# Shaping a minibinder for a bacterial transcriptional repressor

The target is a transcriptional repressor from Pseudomonadota, or possibly one domain of it. Its site combines a short strand with neighbouring helices and loops.

Target sequence: MTEKTTTPAWLHAKTGVIISASERSMLDQLKPVQSGQRFRFTPLRQLVYLFVYRAKDQGIGAYQILDMMKRHNPQAQPATIYRSLNFLLETRLIIKIESKSKFIVKKESINEKTSIYMVCSDCGSVKEISDSTFKDILKKITDKSGYMIKNDHIEMSVICPHCQSSLKTSHEC

Starting binder, 65 residues: MEPNESFSEERRRAAERLADRYLAERGLPPPELRMYRDPDGSVYVPLYRDDDGEEWYLWLPDLSQ

Computed backbone of the complex, before any changes:
């Protein structure tokens, strides 16, 4: 009778994940955000969040996350990544930029009512605008029309200042 | 099923070997103290402090969970 010896995936990894104290502290603070359900902010979900966090304004797609995950666990499966992304979306830790099929970290999950995202059509860079006057105008228009705002973010297709220039051989936005 | 102490220690030793290799490859001295955190099966090994005073760790998440 032969027992299967399970080797932890990270024993086969060529490298660990280099993480700063600030990034570790940020991840630790996120754990209490899980509420209303039986939650596990697992190391896998923390790692996926870290990849999205490090992508900054460019954001990162699910395929790119899978590629990065495979450096640490070559057996990583797409389904596992999608489950992690769905958890992060449902808990409002990340948002999906629909126009580019990629994810960014949600900057202020508690204070956000309506967020405006400017998405560069050329380079894909995302910039968030926080403007209370705009949010007030949106609410007045929808209330007057009898409509209710269901989504709390708006995407605008723009051309960022870098991409407005004709200097495409030396720069990317 | 009860956790195997030798399995847990094996994970720690593997993490230490990876951290020592990482530091040696970059010409950095090993840290005087090693710190381990395993609240969810993850392992953390201190690496160095950068010029801005930020501390950096090798994180080995337990992705089998």
């Amino acid at each position: 009778m032969t027992e299967k010896t399970t080797t932890p995936a990270w024993l086969h990894a060529k490298t660990g994940v280099i993480i700063s104290a600030s990034e570790r502290s940020m991840l630790d603070q996120l754990k209490p955000v899980q509420s209303g359900q039986r939650f596990r902010f697992t190391p896998l979900r923390q790692l996926v969040y870290l990849f999205v966090y490090r992508a900054k304004d460019q954001g990162i797609g699910a395929y790119q996350i899978l590629d990065m995950m495979k450096r640490h666990n070559p057996q990583a499966q797409p389904a596992t990544i999608y489950r992690s992304l769905n958890f992060l979306l449902e808990t409002r830790l990340i948002i999906k930029i629909e126009s580019k099929s990629k994810f960014i970290v949600k900057k202020e999950s508690i204070n956000e009512k309506t967020s405006i995202y400017m998405v560069c059509s050329d380079c894909g860079s995302v910039k968030e605008i926080s403007d209370s006057t705009f949010k007030d105008i949106l609410k007045k228009i929808t209330d007057k029309s009898g409509y209710m705002i269901k989504n709390d973010h708006i995407e605008m297709s723009v051309i960022c200042p870098h991409c407005q220039s004709s200097l495409k051989t030396s720069h990317e936005c | 099923m009860e956790p195997n102490e030798s399995f847990s220690e094996e994970r720690r030793r593997a993490a230490e070997r990876l951290a020592d290799r990482y530091l040696a490859e970059r010409g950095l001295p090993p840290p005087e103290l090693r710190m381990y955190r395993d609240p969810d099966g993850s392992v953390y090994v201190p690496l160095y402090r950068d010029d801005d005073g930020e501390e950096w760790y090798l994180w080995l998440p337990d992705l089998s969970q």

The binder's third strand pairs with the target's backbone at V17, I19 and A21, while its first helix meets target W10. Every structure here, and every gain, loss or tie, is computed rather than measured. Each variant is made from, and compared with, the best design so far, called the parent. All changes are in the binder.

## 1. A14D

Problem: A14, in the first helix, rests against target W10. What does a negative charge do here?

Solution: The variant ranks about level, so the parent stays. D14 touches target L11 instead, apparently an even trade.

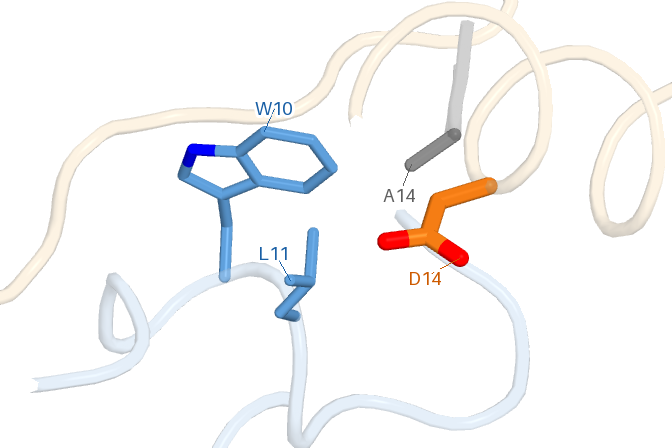
A14D beside target W10 and L11, with the old side chain gray, the new one orange and target residues blue. Throughout, dashed lines are the polar contacts of just the one model drawn; the description keeps to bonds found in a majority of the models.

## 2. A14V

Problem: What if the same alanine beside target W10 becomes valine?

Solution: Predicted affinity increases, and this variant becomes the parent. V14 still meets W10, and its branched hydrocarbon probably covers the indole ring more fully than a methyl group can.

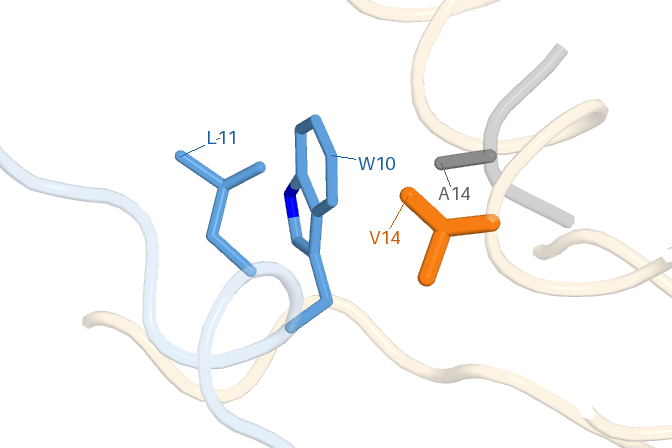
A14V with target W10 and L11.

## 3. Y44K

Problem: Y44, in the second strand, touches target I19 and R24 and hydrogen-bonds to the latter. How does lysine compare?

Solution: Predicted affinity is essentially unchanged, and the parent stays. K44 finds no lasting partner, binder P61 leaves target V17, and binder R11 reaches target L11. The tyrosine's contacts seem dispensable.

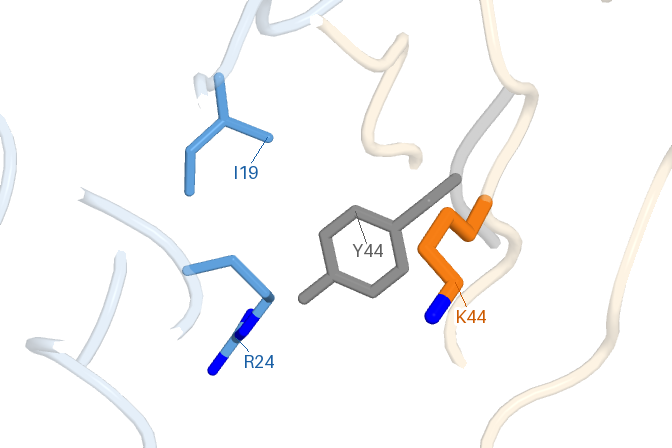
Y44K with target I19 and R24.

## 4. Y44W and L63D

Problem: Y44 lies against target I19 and R24, and loop residue L63 against target L44, L47 and H72. What follows from tryptophan and aspartate, respectively?

Solution: The result is a tie, and neither change is kept. W44 retains both neighbours without the hydrogen bond, while D63 hydrogen-bonds to target N73, perhaps offsetting lost nonpolar contact.

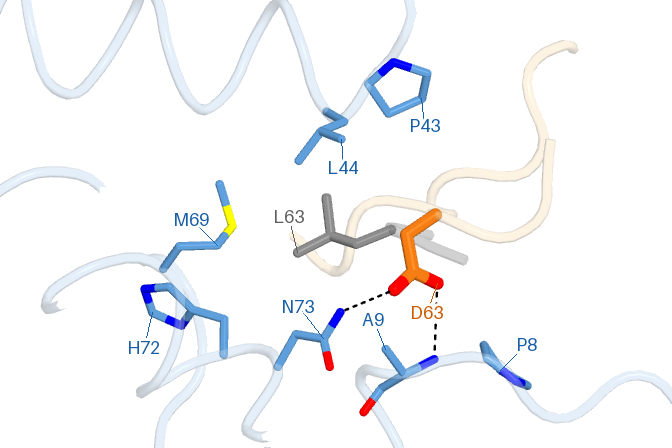
L63D with target residues including L44, H72 and N73.

## 5. R21F, Y22R and Y57G

Problem: In the first helix, R21 hydrogen-bonds to the target's K14 backbone and Y22 touches target I18. Third-strand Y57 pairs with target I19 and covers target A21. What happens when all three change?

Solution: The variant ranks worse and is dropped. G57 keeps the backbone pairing but loses A21, and neither F21 nor R22 holds a contact. The binder shifts, and its R11 and V14 leave target W10. Glycine may loosen the strand, but no single change can be blamed.

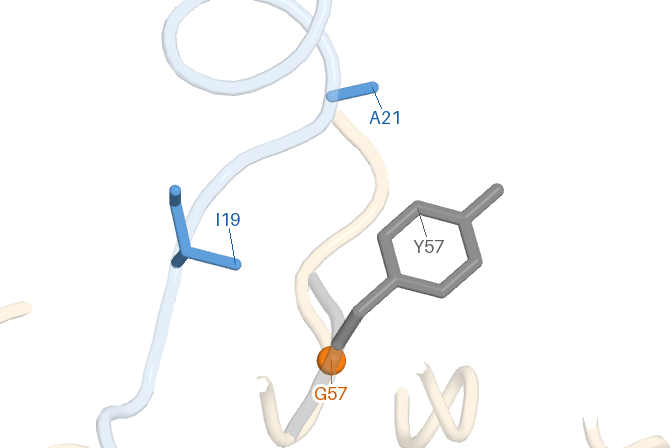
Y57G with target I19 and A21.

## 6. D62N

Problem: Loop residue D62 touches target W10. Does removing its charge matter?

Solution: The ranking hardly moves, so the parent stays. N62 only grazes target W10 and P43, suggesting that the aspartate contributes little.

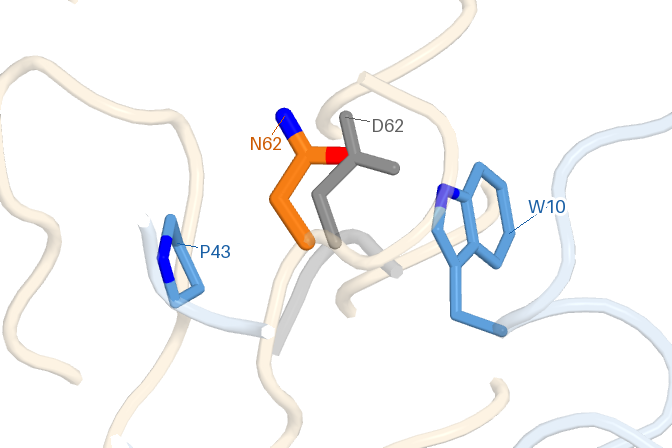
D62N with target W10 and P43.

## 7. R11Y, R21K and L60S

Problem: Helix residue R11 and strand residue L60 both contact target W10, while R21 bonds to the target's K14 backbone. How does this trio of changes fare?

Solution: Predicted affinity decreases, and the parent stands. The binder repositions, with Y11 moving to target P8, K21 merely brushing target K14 and T15, and S60 remaining at W10. Thinner cover for W10 and the lost hydrogen bond are both plausible causes.

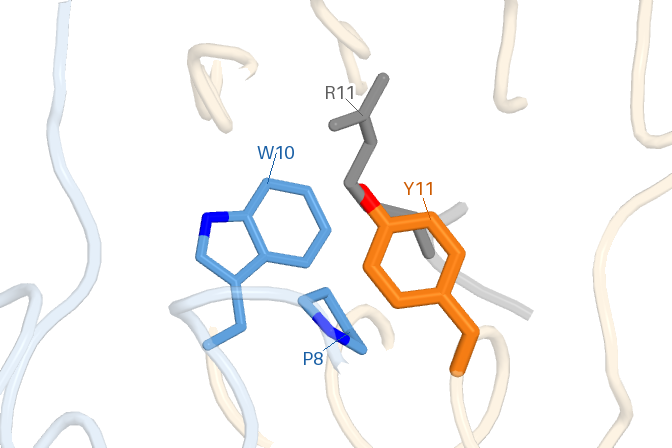
R11Y with target P8 and W10.

## 8. S42G and L63N

Problem: Second-strand S42 skims target P43, and L63 meets target L44, L47 and H72. What do glycine and asparagine bring?

Solution: Predicted affinity holds steady, and neither is adopted. G42 has no consistent partner and N63 moves to target A9, so the old contacts may count for little.

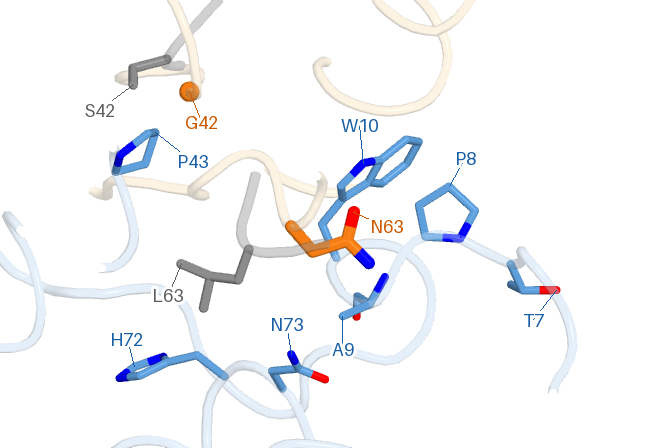
L63N and S42G with target residues including A9, P43 and H72.

## 9. L63D

Problem: What does aspartate do by itself in place of L63, next to target L44, L47 and H72?

Solution: It ranks alongside the parent, which stays. D63 only brushes target L44 and N73. Binder P61 moves from target V17 to P43, hinting that this loop can rearrange at little cost.

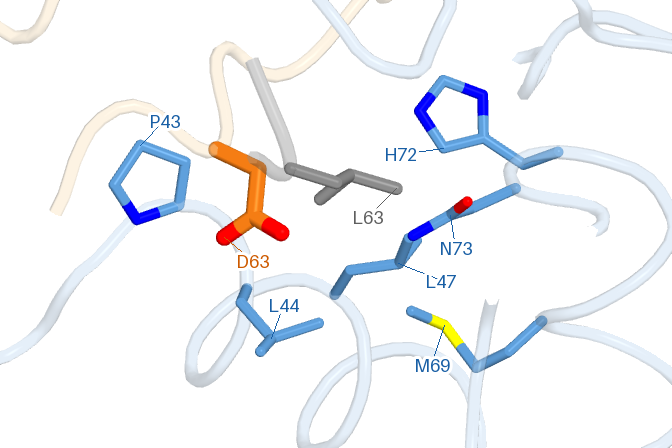
L63D with target residues including L44, L47 and N73.

## 10. Y44W, L63D and S64D

Problem: Loop residue S64 lightly touches target A9. What if it becomes aspartate along with the changes at Y44, by target I19 and R24, and L63, by target L44, L47 and H72?

Solution: No clear difference emerges, and the parent remains. W44 keeps its neighbours, D63 meets target P43, and D64 has no stable contact. The binder's tail again seems adaptable.

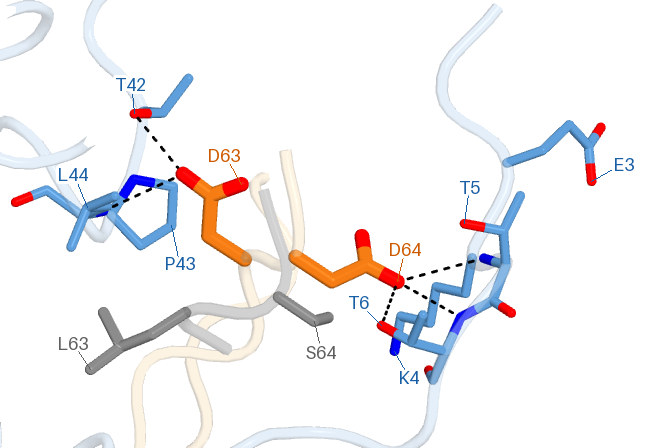
L63D and S64D with target residues including K4, P43 and L44.

## 11. R11E, D40E and D62N

Problem: R11 and D62 touch target W10, and loop residue D40 forms a salt bridge with target K31. What comes of reversing the first charge, removing the second and extending the third?

Solution: The variant ranks better, and all three changes enter the parent. E11 contacts target W10 and L11, while E40 forms a salt bridge with target R40 and meets target P43, which N62 just grazes. Since D62N alone is neutral, one or both glutamates probably contribute, perhaps through broader helix contact or longer reach from the loop.

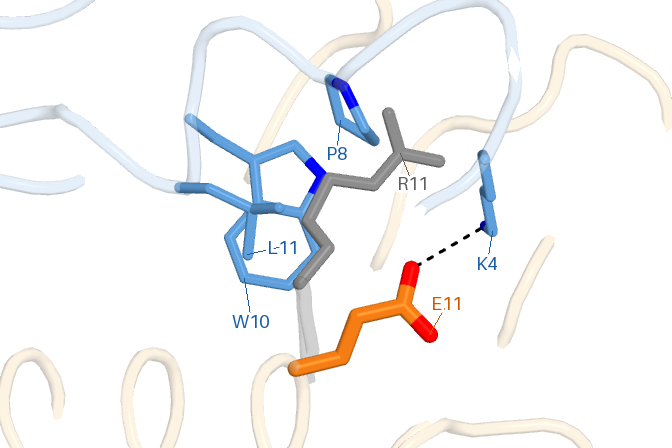
R11E with target K4, P8, W10 and L11, the old binder overlaid on the new pose.

## 12. Y57M, L60I and N62I

Problem: Y57 covers target A21, L60 meets target W10, and N62 skims target P43. How do three aliphatic replacements compare?

Solution: They rank worse and are discarded. M57 keeps the backbone bond to target I19 but turns toward target R24, and both isoleucines touch W10. Binder L47 and P61 lose target I18 and V17, respectively, suggesting a poorer fit along the strand.

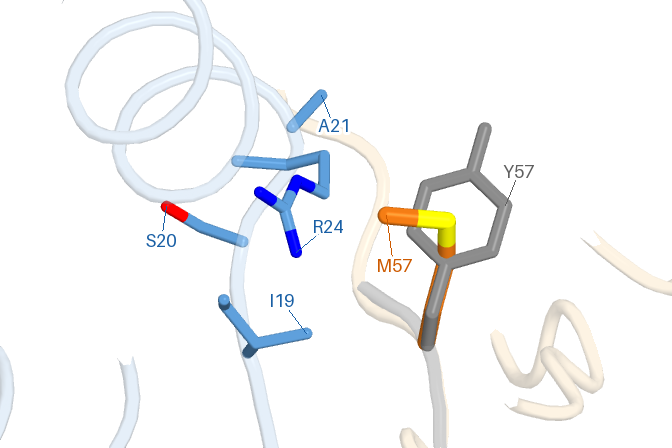
Y57M with target I19, S20, A21 and R24.

## 13. Y44W and L63D

Problem: In the current parent, Y44 bonds to target R24, and L63 still meets target L44, L47 and H72. How does this pair of changes fare now?

Solution: It ties again and is not kept. W44 touches target I19 and R24, and D63 meets target A9. Binder Y36 gains a hydrogen bond to R24, possibly standing in for Y44.

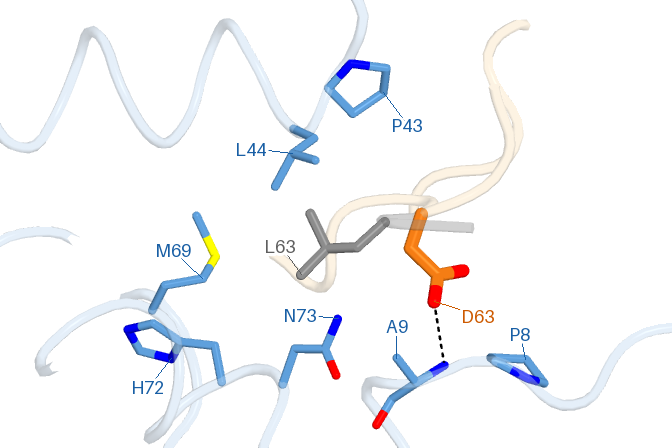
L63D with target residues including A9, L44 and H72.

## 14. Y44W, E55L and L63D

Problem: Third-strand E55 pairs with the target's A21 backbone. What if leucine replaces it, alongside the same two changes near target R24 and L44?

Solution: Predicted affinity stays about the same, leaving the parent in place. W44 sits as before, and D63 touches target L44 and bonds to target N73. L55 preserves the pairing, presumably because that bond uses only main-chain atoms.

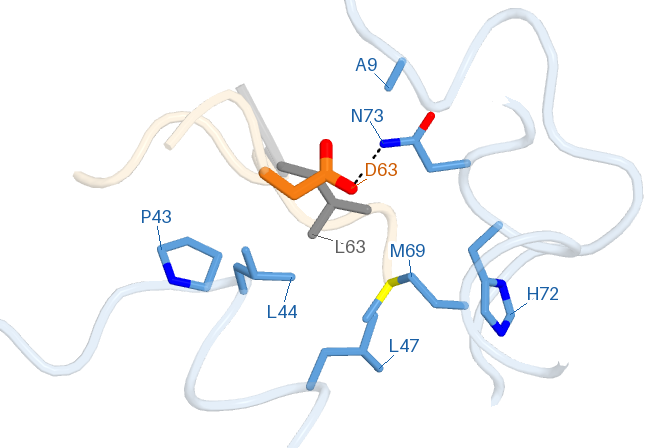
L63D with target residues including L44, H72 and N73.

## 15. R34P and S64D

Problem: Loop residue R34 has no regular target partner, and S64 now grazes target T6. What do proline and aspartate do?

Solution: Predicted affinity increases, and both changes are carried forward. D64 hydrogen-bonds to the target's A9 backbone. P34 also lacks a partner but may stiffen its loop. Neither is tested alone, and S64D also appears in the neutral variant 10, so the credit is uncertain.

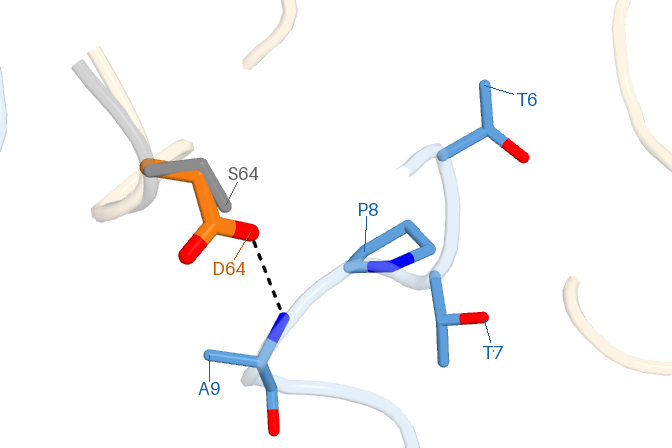
S64D with target T6, T7, P8 and A9.

## 16. E11Q, L18K and E55D

Problem: On the first helix, E11 contacts target W10 and L11, and L18 contacts target T15. E55 pairs with target A21. What is the effect of changing all three?

Solution: This variant ranks worse, so the parent stays. Q11 and D55 keep their predecessors' contacts, and K18 bonds to the target's A13 backbone. However, binder E10, R21 and L63 lose target L11, K14 and H72, respectively. Lysine near R21 may disturb the helix's seating, though the changes are not separated.

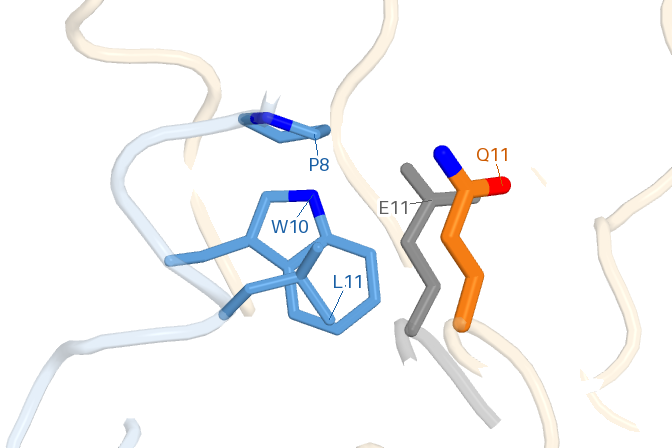
E11Q with target P8, W10 and L11.

## What this target wants

The best design is variant 15, which carries R11E, A14V, R34P, D40E, D62N and S64D and ranks far better than the start.

Final binder: MEPNESFSEEERRVAERLADRYLAERGLPPPELPMYRDPEGSVYVPLYRDDDGEEWYLWLPNLDQ

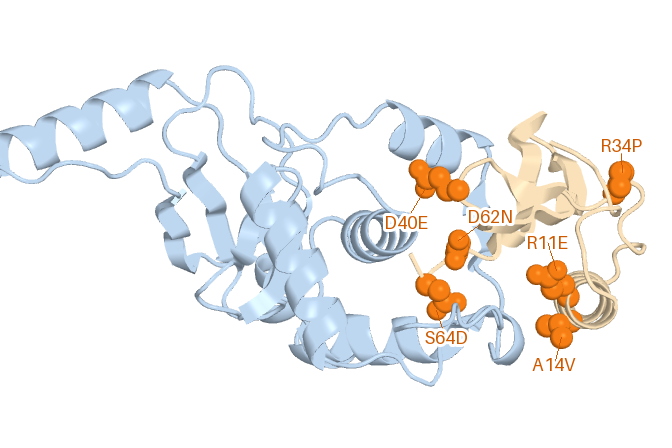
The final complex, with the target pale blue, the binder pale orange and side chains that differ from the start as orange spheres.

The predictions favor a binder strand whose positions 55, 57 and 59 pair with the target's backbone. Binder W59 nestles among target V17, I19, L27, L47 and L50, binder Y22, L47 and W56 surround target I18, and binder E54 hydrogen-bonds to target S20 and S22. These roles come from the modelled structure, as none is tested alone.

Beside target W10, the predictions favor valine at binder position 14, the only isolated gain. Glutamates at 11 and 40, proline at 34 and aspartate at 64 are favored as parts of combinations. Binder positions 44, 62 and 63 tolerate several kinds of side chain.

The predictions also favor keeping binder L18, R21, Y22, Y57 and L60. Combinations that replace them rank worse, so avoid trading these mostly bulky, nonpolar contacts and the arginine's backbone bond for smaller, differently shaped or differently charged side chains, although the individual costs remain unknown.